# Mutating a minibinder against a toprim domain-containing protein

The target was a toprim domain-containing protein from Peribacillus butanolivorans.

Target sequence, possibly a single domain: MLFTKGWFFYNIGKYKDGDMQQVHARFNVKFGEPKHLKFYESSIDLLSHATLNKKELKDTWLISMEGLKHNTVYNYVLKAKEQLKDTPESVSLCVDNDKAGKAFVEKLSMLEVKRKDDTSYSMQQELPTKGKDWNEQLKLTVKNREEAKKRTLQHKQLER

Starting binder sequence: MIIIDFDDGTRDEIEPKPDESLTPAEQFIRIAALVGQSVSRNTGKRATVEMTGPNRARITLEN

Folding the sequences together gives this model.
């Protein structure tokens, strides 16, 4: 299985891709206004989730915490409030599906985000449904797409 | 074609190769984030990738 094919499609001249699992860059991705905030343990998890979930990204800011850093969550909720003149409509913790990630979600879900009209909501978990993290889920999705292509090609060859 | 705008007023124009593993929208998001990743790594600063259109993004740097 040529897993690395997906990575080579993103090595376009001067923007060379290293091993995506070992890149330690810090970045945020912003779609429109910060009505929805999503927080990730790493930049590669952010990238992978965004790749998988494009349809849900309108007016959404994706923020890499580079770890499990509740202060980053607080700071960006405040930034969103300053821009929107109210708290964001949702806050999602898109962390790893492991003990540390679950503990982080449990801790932060005990907090309430209070809106201008005095209603409130809890931060939500959004954990990968396949694999330990969002990058692993993307890798599995790409692998399944490639295996489906192989079965289609083999079927066509047998029809000859 | 993908357009990436930078803080200094310059831009890159990127024609991605087809990728049957990803939809065009998925591919755009991944390429824009790859550029942000590269800029962040090269400068040591946090890069913000703002999606300004369906095939266009702007990259700004934070300390």
């Amino acid at each position: 299985m040529l897993f690395t094919k997906g990575w080579f499609f993103y090595n376009i001249g001067k923007y060379k891709d290293g091993d995506m699992q070992q890149v330690h860059a810090r970045f945020n991705v912003k779609f429109g206004e910060p009505k929805h905030l999503k927080f990730y343990e790493s930049s590669i998890d952010l990238l992978s989730h965004a790749t998988l979930n494009k349809k849900e990204l309108k007016d959404t800011w994706l923020i890499s915490m580079e770890g499990l850093k509740h202060n980053t969550v607080y700071n960006y909720v405040l930034k969103a409030k300053e821009q929107l003149k109210d708290t964001p409509e949702s806050v999602s913790l898109c962390v790893d599906n492991d003990k540390a990630g679950k503990a982080f979600v449990e801790k932060l879900s005990m907090l309430e985000v209070k809106r201008k009209d005095d209603t409130s909501y809890s931060m939500q978990q959004e954990l990968p449904t396949k694999g330990k993290d969002w990058n692993e889920q993307l890798k599995l999705t790409v692998k399944n797409r490639e295996e489906a292509k192989k079965r289609t090609l083999q079927h066509k060859q047998l029809e000859r | 074609m993908i357009i990436i705008d930078f803080d200094d007023g310059t831009r890159d124009e990127i024609e991605p190769k087809p990728d049957e593993s990803l939809t065009p929208a998925e591919q755009f998001i991944r390429i824009a984030a790859l550029v942000g990743q590269s800029v962040s790594r090269n400068t040591g600063k946090r890069a913000t990738v703002e999606m300004t259109g369906p095939n266009r993004a702007r990259i700004t740097l934070e300390n």

The structures, and the verdicts on whether binding rose, fell or stayed level, were all computed rather than measured.

## The binder's helix and its surroundings

Trial 1 made S21D in a binder loop and R30K in the helix. The starting design could not be placed reliably on the target, so neither old residue had assignable contacts. On this prediction, the pair would make binding weaker. The mutant's placement was also uncertain, leaving the loss unexplained.

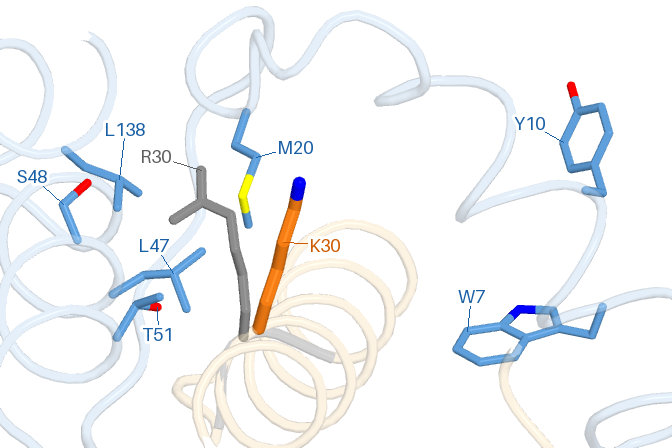
R30K near target L47 and T51, with the old side chain gray, the new one orange and target residues blue. Dashes in these pictures mark polar contacts in a single prediction; the text goes by what most predictions agree on, which may be fewer bonds.

Trial 2 put D12E in the starting binder's second strand and A47Q in its third, again with no old contacts to go on. I'd call this pair a loser for predicted binding. No trustworthy pose emerged to show why.

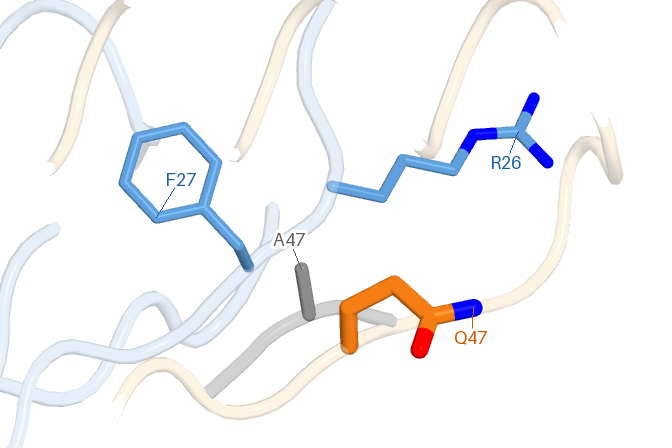
A47Q with target R26 and F27.

Trial 3 tried S38Q and R41E, two helix positions whose partners were likewise unknown. Under these mutations, predicted affinity held about steady. The pose remained unresolved, and the starting design stayed the running best.

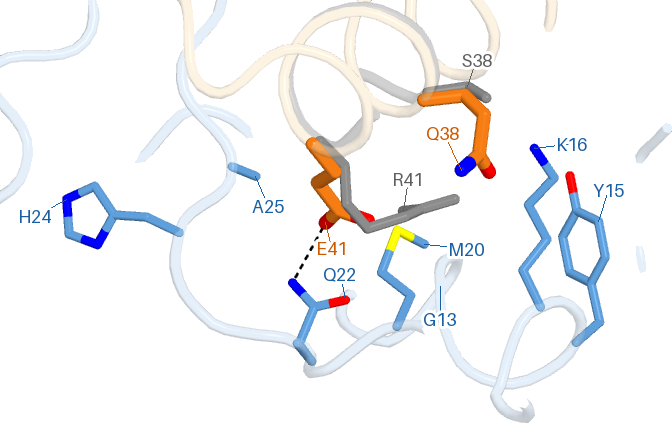
S38Q and R41E with target Y15, K16, M20 and Q22.

Trial 4 combined L22Y, in the loop before the helix, with I29V in the helix. Neither old residue had a defined partner. On this prediction, the pair would make binding far stronger, and it became the running best. A credible pose appeared, with binder Y22 against target T51, L138 and V142, and binder V29 against target K54. The broad aromatic ring may have anchored the loop, though neither mutation was tested alone.

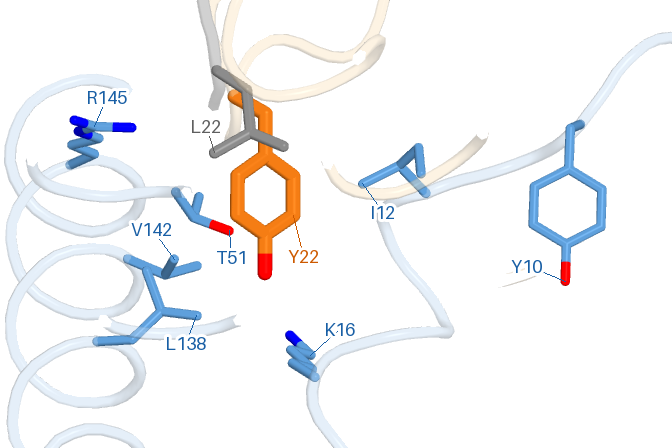
L22Y with target T51, L138, V142 and R145.

## The face of the helix

Trial 5 made Q27F and L34I. Binder Q27 had no consistent partner, while L34 lay against target Y15 and M20. I'd call the pair a heavy loser for predicted binding, and it was dropped. The binder no longer had a dependable pose. Isoleucine branches closer to the backbone than leucine and may have fitted poorly, but the new phenylalanine could also have been responsible.

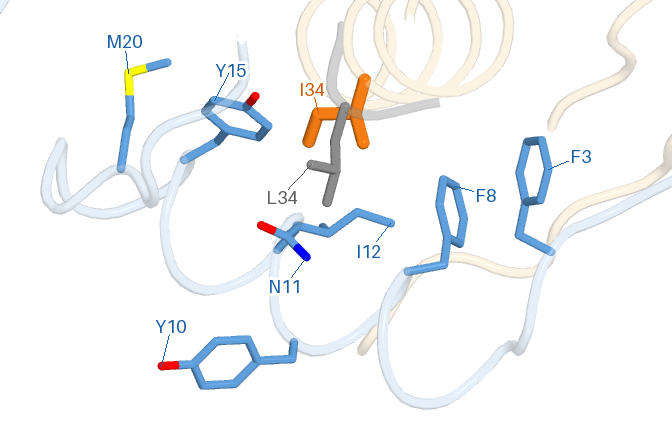
L34I with target I12, Y15 and M20.

Trial 6 made E26G and R41V. Binder E26 touched target T51 and formed a salt bridge with target R145, whereas R41 had no lasting contact. Under these mutations, predicted affinity went down sharply, so neither was kept. The pose again became uncertain. Glycine cannot form that bridge, and both new residues favor helices less than the old ones, so either effect might have contributed.

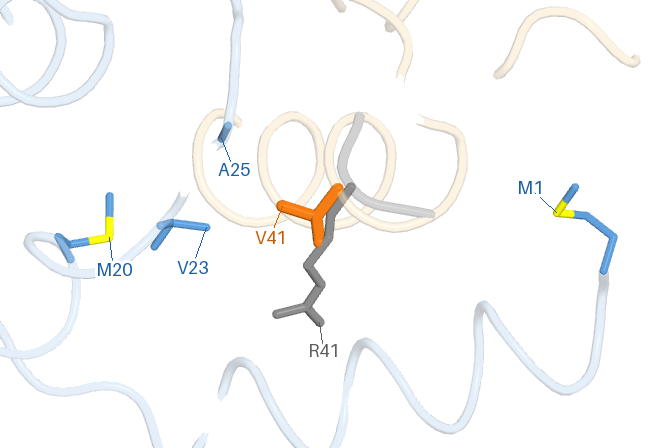
R41V with target M20, V23 and A25.

Trial 7 made A33I and Q37M. Binder A33 touched target F27 and L47, and Q37 touched target M20, A25 and F27. On this prediction, the pair would make binding stronger, and both joined the running best. In a shifted pose, I33 additionally reached target V29, and M37 met target F27, S43 and I44. Binder L34 gained target L47, although binder R46 lost a salt bridge to target E66. Together, the greasier side chains probably covered this hydrophobic patch better.

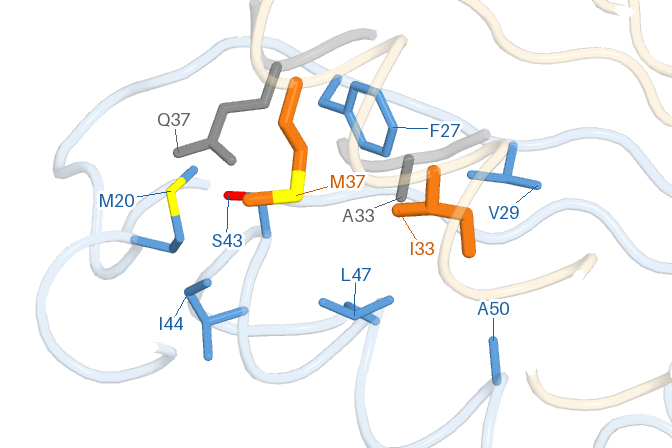
A33I and Q37M with target F27, V29, S43, I44 and L47.

Trial 8 made F6Q in the first strand and E20D in the loop. Binder F6 had no regular target contact, and E20 formed a salt bridge with target K149. I'd call the pair neutral for predicted binding, and it was not carried forward. D20 made a backbone hydrogen bond to K149 instead, suggesting that this peripheral salt bridge was replaceable.

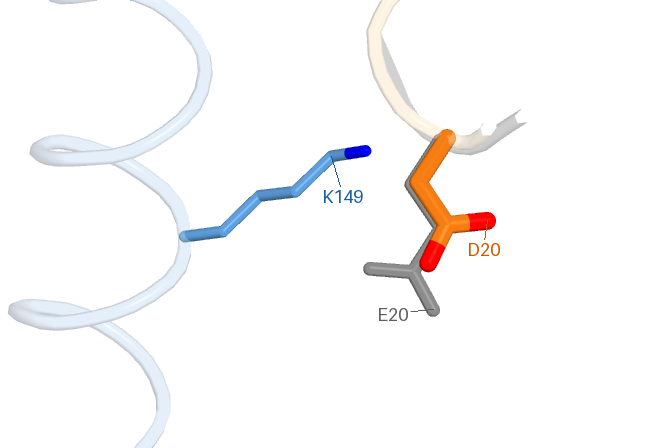
E20D with target K149.

Trial 9 made R30A and I33L. Binder R30 formed a salt bridge with target D17, lay along target L47 and T51, and hydrogen-bonded to T51. Binder I33 touched target F27, V29 and L47. Under these mutations, predicted affinity fell steeply, and both were discarded. A30 kept no stable contact, L33 exchanged target F27 for F8, and the pose moved, separating binder Y22 from target T51. Losing arginine's reach and polar tip was a plausible cause, though leucine's different shape could have mattered too.

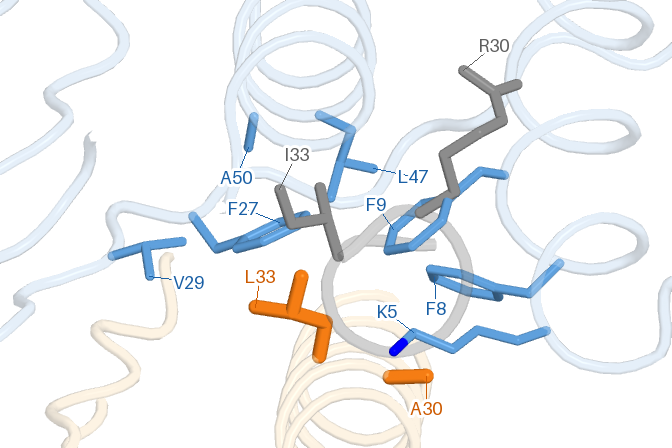
R30A and I33L with target F8, F27, V29 and L47.

## The third strand and the helix beside it

Trial 10 made N42K in the helix and M51Y in the third strand. Binder N42 had no persistent partner. M51 touched target F31 and shared a backbone hydrogen bond with target K30. On this prediction, the pair would strengthen binding, and it became the running best. Y51 kept those contacts and added target V29, while K42 stayed unengaged. As the pose adjusted, binder M37, S38 and R41 gained target V23, Y15 and Q21, respectively. Wider coverage by the ring seemed the likelier reason, but it was not isolated.

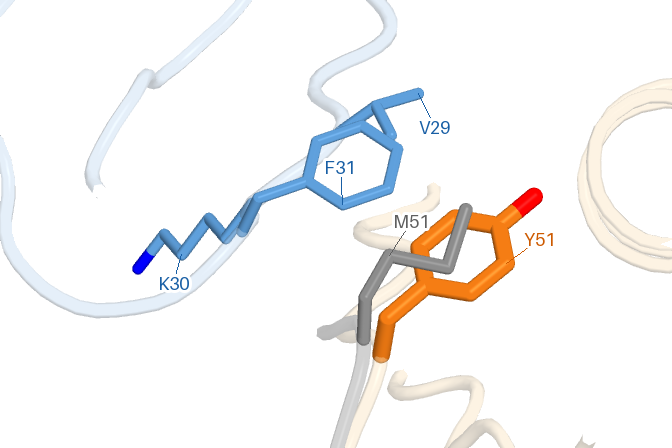
M51Y with target V29, K30 and F31.

Trial 11 made F6V and I33V. Binder F6 still lacked a firm target contact, and I33 sat against target F27, V29 and L47. I'd call this pair a loser for predicted binding, so the running best stood. V33 kept the same partners and V6 found none, so the contacts did not explain the drop. The smaller side chains may have filled the interface, or the binder's own core, less snugly.

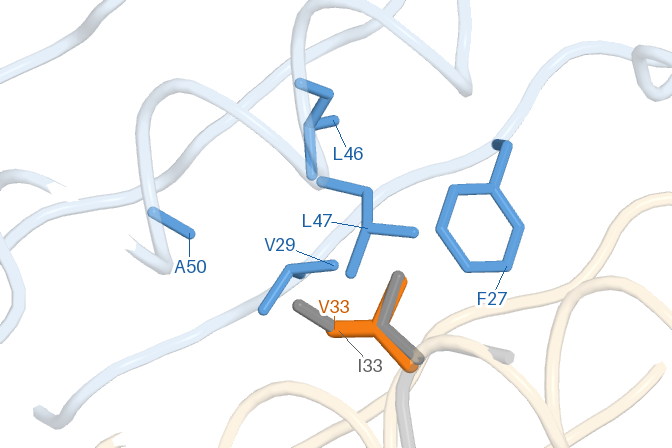
I33V with target F27, V29 and L47.

Trial 12 made R46L and V49Y in the third strand. Binder R46 rested on target R26. V49 touched target F27 and V29 and hydrogen-bonded, backbone to backbone, with target N28 and K30. Under these mutations, predicted affinity went far down, and neither was retained. L46 only grazed target R26 and K30. Y49 touched target V29 and F31, with its backbone bonds moved to K30 and G32, while binder M37 lost target S43 and L47. The bulky ring may have pushed the strand out of register, dragging the helix along.

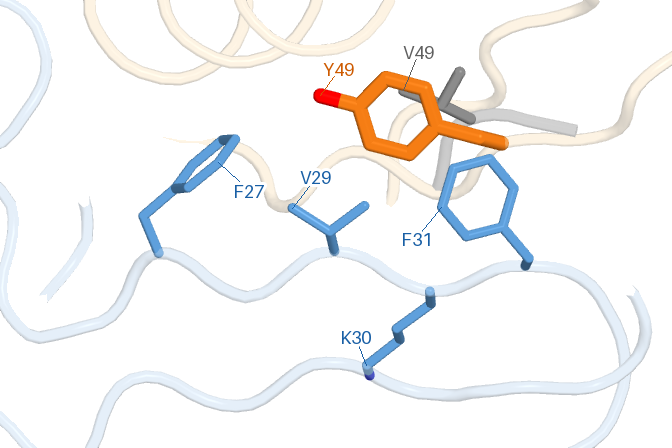
V49Y with target F27, V29, K30 and F31, the old binder overlaid on the new pose.

Trial 13 made F6Y and S38F. Binder F6 was unengaged with the target, and S38, in the helix, touched target Y15. On this prediction, the pair would make binding little different, and the running best was unchanged. Neither new ring held a target contact, which suggested that the serine's contribution was dispensable.

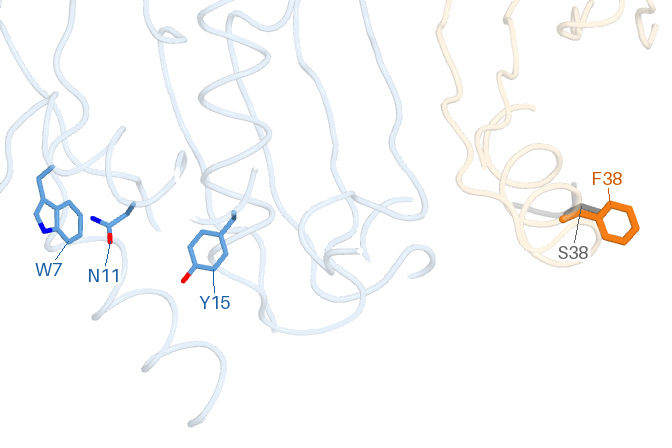
S38F with target W7, N11 and Y15.

Trial 14 made L34Q and E50K. Binder L34 nestled against target Y15, M20 and L47, and E50 lay along target K30. I'd call these a major loser for predicted binding, and they were set aside. Q34 traded its hydrophobic contacts for a hydrogen bond to the backbone of target Y10, while K50 stayed beside target K30. A polar amide in a greasy site and neighboring positive charges were both plausible costs.

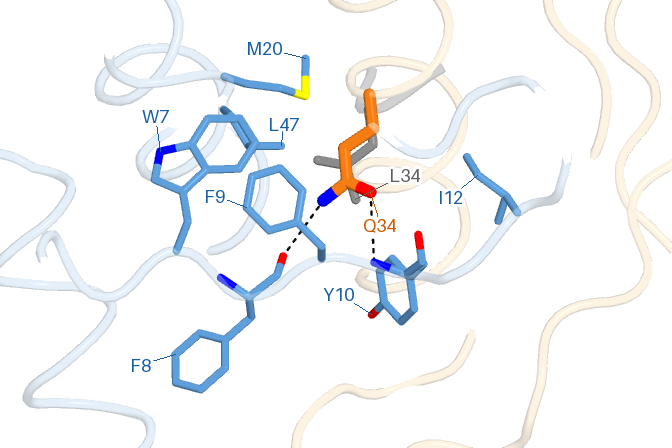
L34Q with target Y10, M20 and L47.

## The rim of the interface and the strands

Trial 15 made E26N and R46K. Binder E26 touched target T51 and K54 and paired with the charge of target R145, while R46 leaned on target R26. Under these mutations, predicted affinity dropped greatly, and both were left behind. K46 still met R26, but N26 merely brushed target T51, and the shifted pose parted binder Y22 from target L138. As with E26G, I suspected the missing salt bridge, although each trial included another mutation.

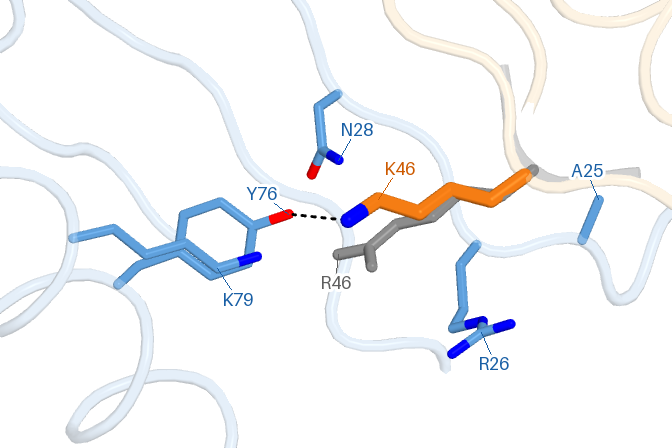
R46K with target A25, R26 and N28.

Trial 16 made two loop mutations, Y22I and K45R. Binder Y22 covered target T51, L138 and V142, and K45 just skimmed target A25. On this prediction, the pair would make binding far weaker, so it was not adopted. I22 held no contact, R45 only grazed target R26, and binder A25 and E26 both lost target K54. This fitted the idea that the tyrosine secured the start of the helix.

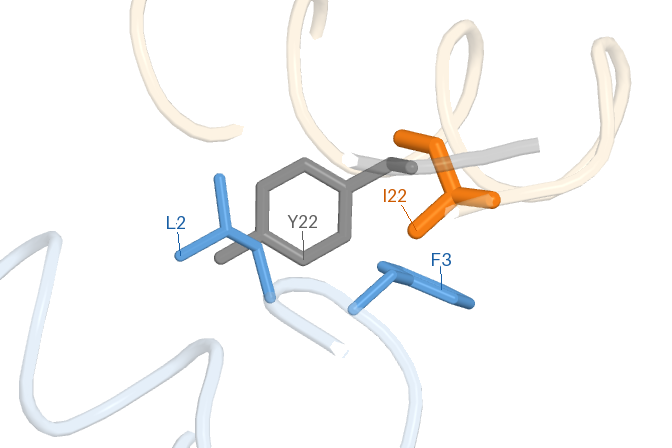
Y22I with target L2 and F3, the old binder overlaid on the new pose.

Trial 17 made F6H and D12F in the binder's first and second strands, where neither old residue consistently met the target. I'd call the pair a big loser for predicted binding, and the running best stayed. H6 touched target I44, and F12 touched target I44, L47, S48 and L138. However, the pose shifted, and binder S21, Y22 and A25 each lost contacts. The new hydrophobic patch may have competed with the helix and loop for the same surface.

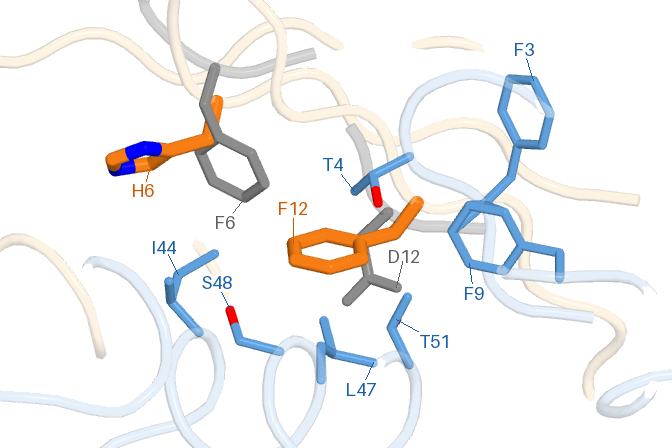
F6H and D12F with target I44, L47 and S48, the old binder overlaid on the new pose.

Trial 18 made D19E in the loop and V49L in the third strand. Binder D19 lightly touched target K16, while V49 sat on target F27 and V29 and paired with the backbone of N28 and K30. Under these mutations, predicted affinity went down steeply, and neither was kept. E19 formed a salt bridge with target K16 and L49 retained its partners, so local contacts did not explain the result. The pose shifted, and binder S38 and R41 lost target Y15 and Q21, perhaps because leucine needed more room.

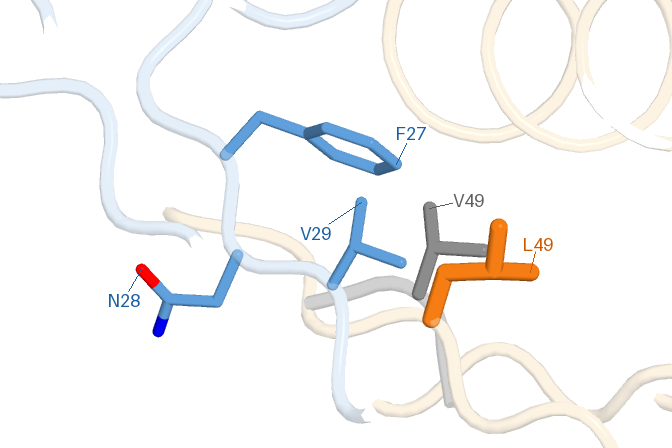
V49L with target F27, N28 and V29.

## The whole interface

The overall best was the design from trial 10, carrying L22Y, I29V, A33I, Q37M, N42K and M51Y. It had a confidently modelled interface and was predicted to bind far better than the start.

Final binder sequence: MIIIDFDDGTRDEIEPKPDESYTPAEQFVRIAILVGMSVSRKTGKRATVEYTGPNRARITLEN

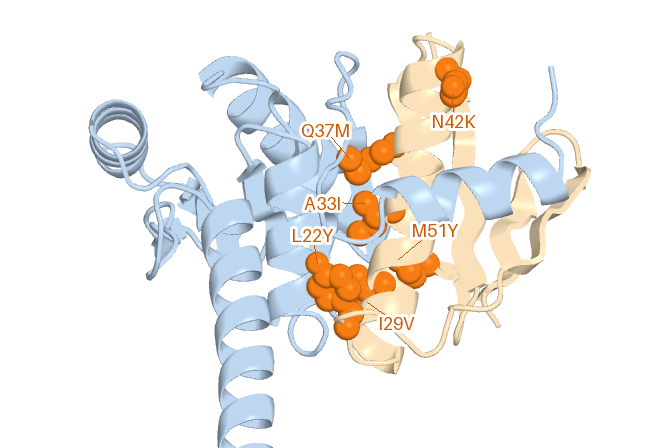
The final complex, with the target pale blue, the binder pale orange and side chains that differ from the start as orange spheres.

Because mutations came in pairs, the preferences at single positions remained inferences. Around the start of the helix, the predictions favored an aromatic binder Y22 over target T51, L138 and V142, an acidic E26 facing target R145, and a long, hydrogen-bonding R30 at target T51. Further along, they favored hydrophobic binder I33, L34 and M37 over the patch around target F27 and L47. In the third strand, they favored backbone pairing with target N28 and K30, a compact binder V49, and an aromatic Y51 against target V29 and F31.

The predictions argued against shortening binder residues 26 or 30, replacing the ring at 22, making 34 polar, or enlarging 49. Even conservative swaps at 33 and 34 accompanied losses. Neither an extra salt bridge at the rim nor new hydrophobic contacts from the other strands made up for disturbing the fit of the loop, helix and paired strand.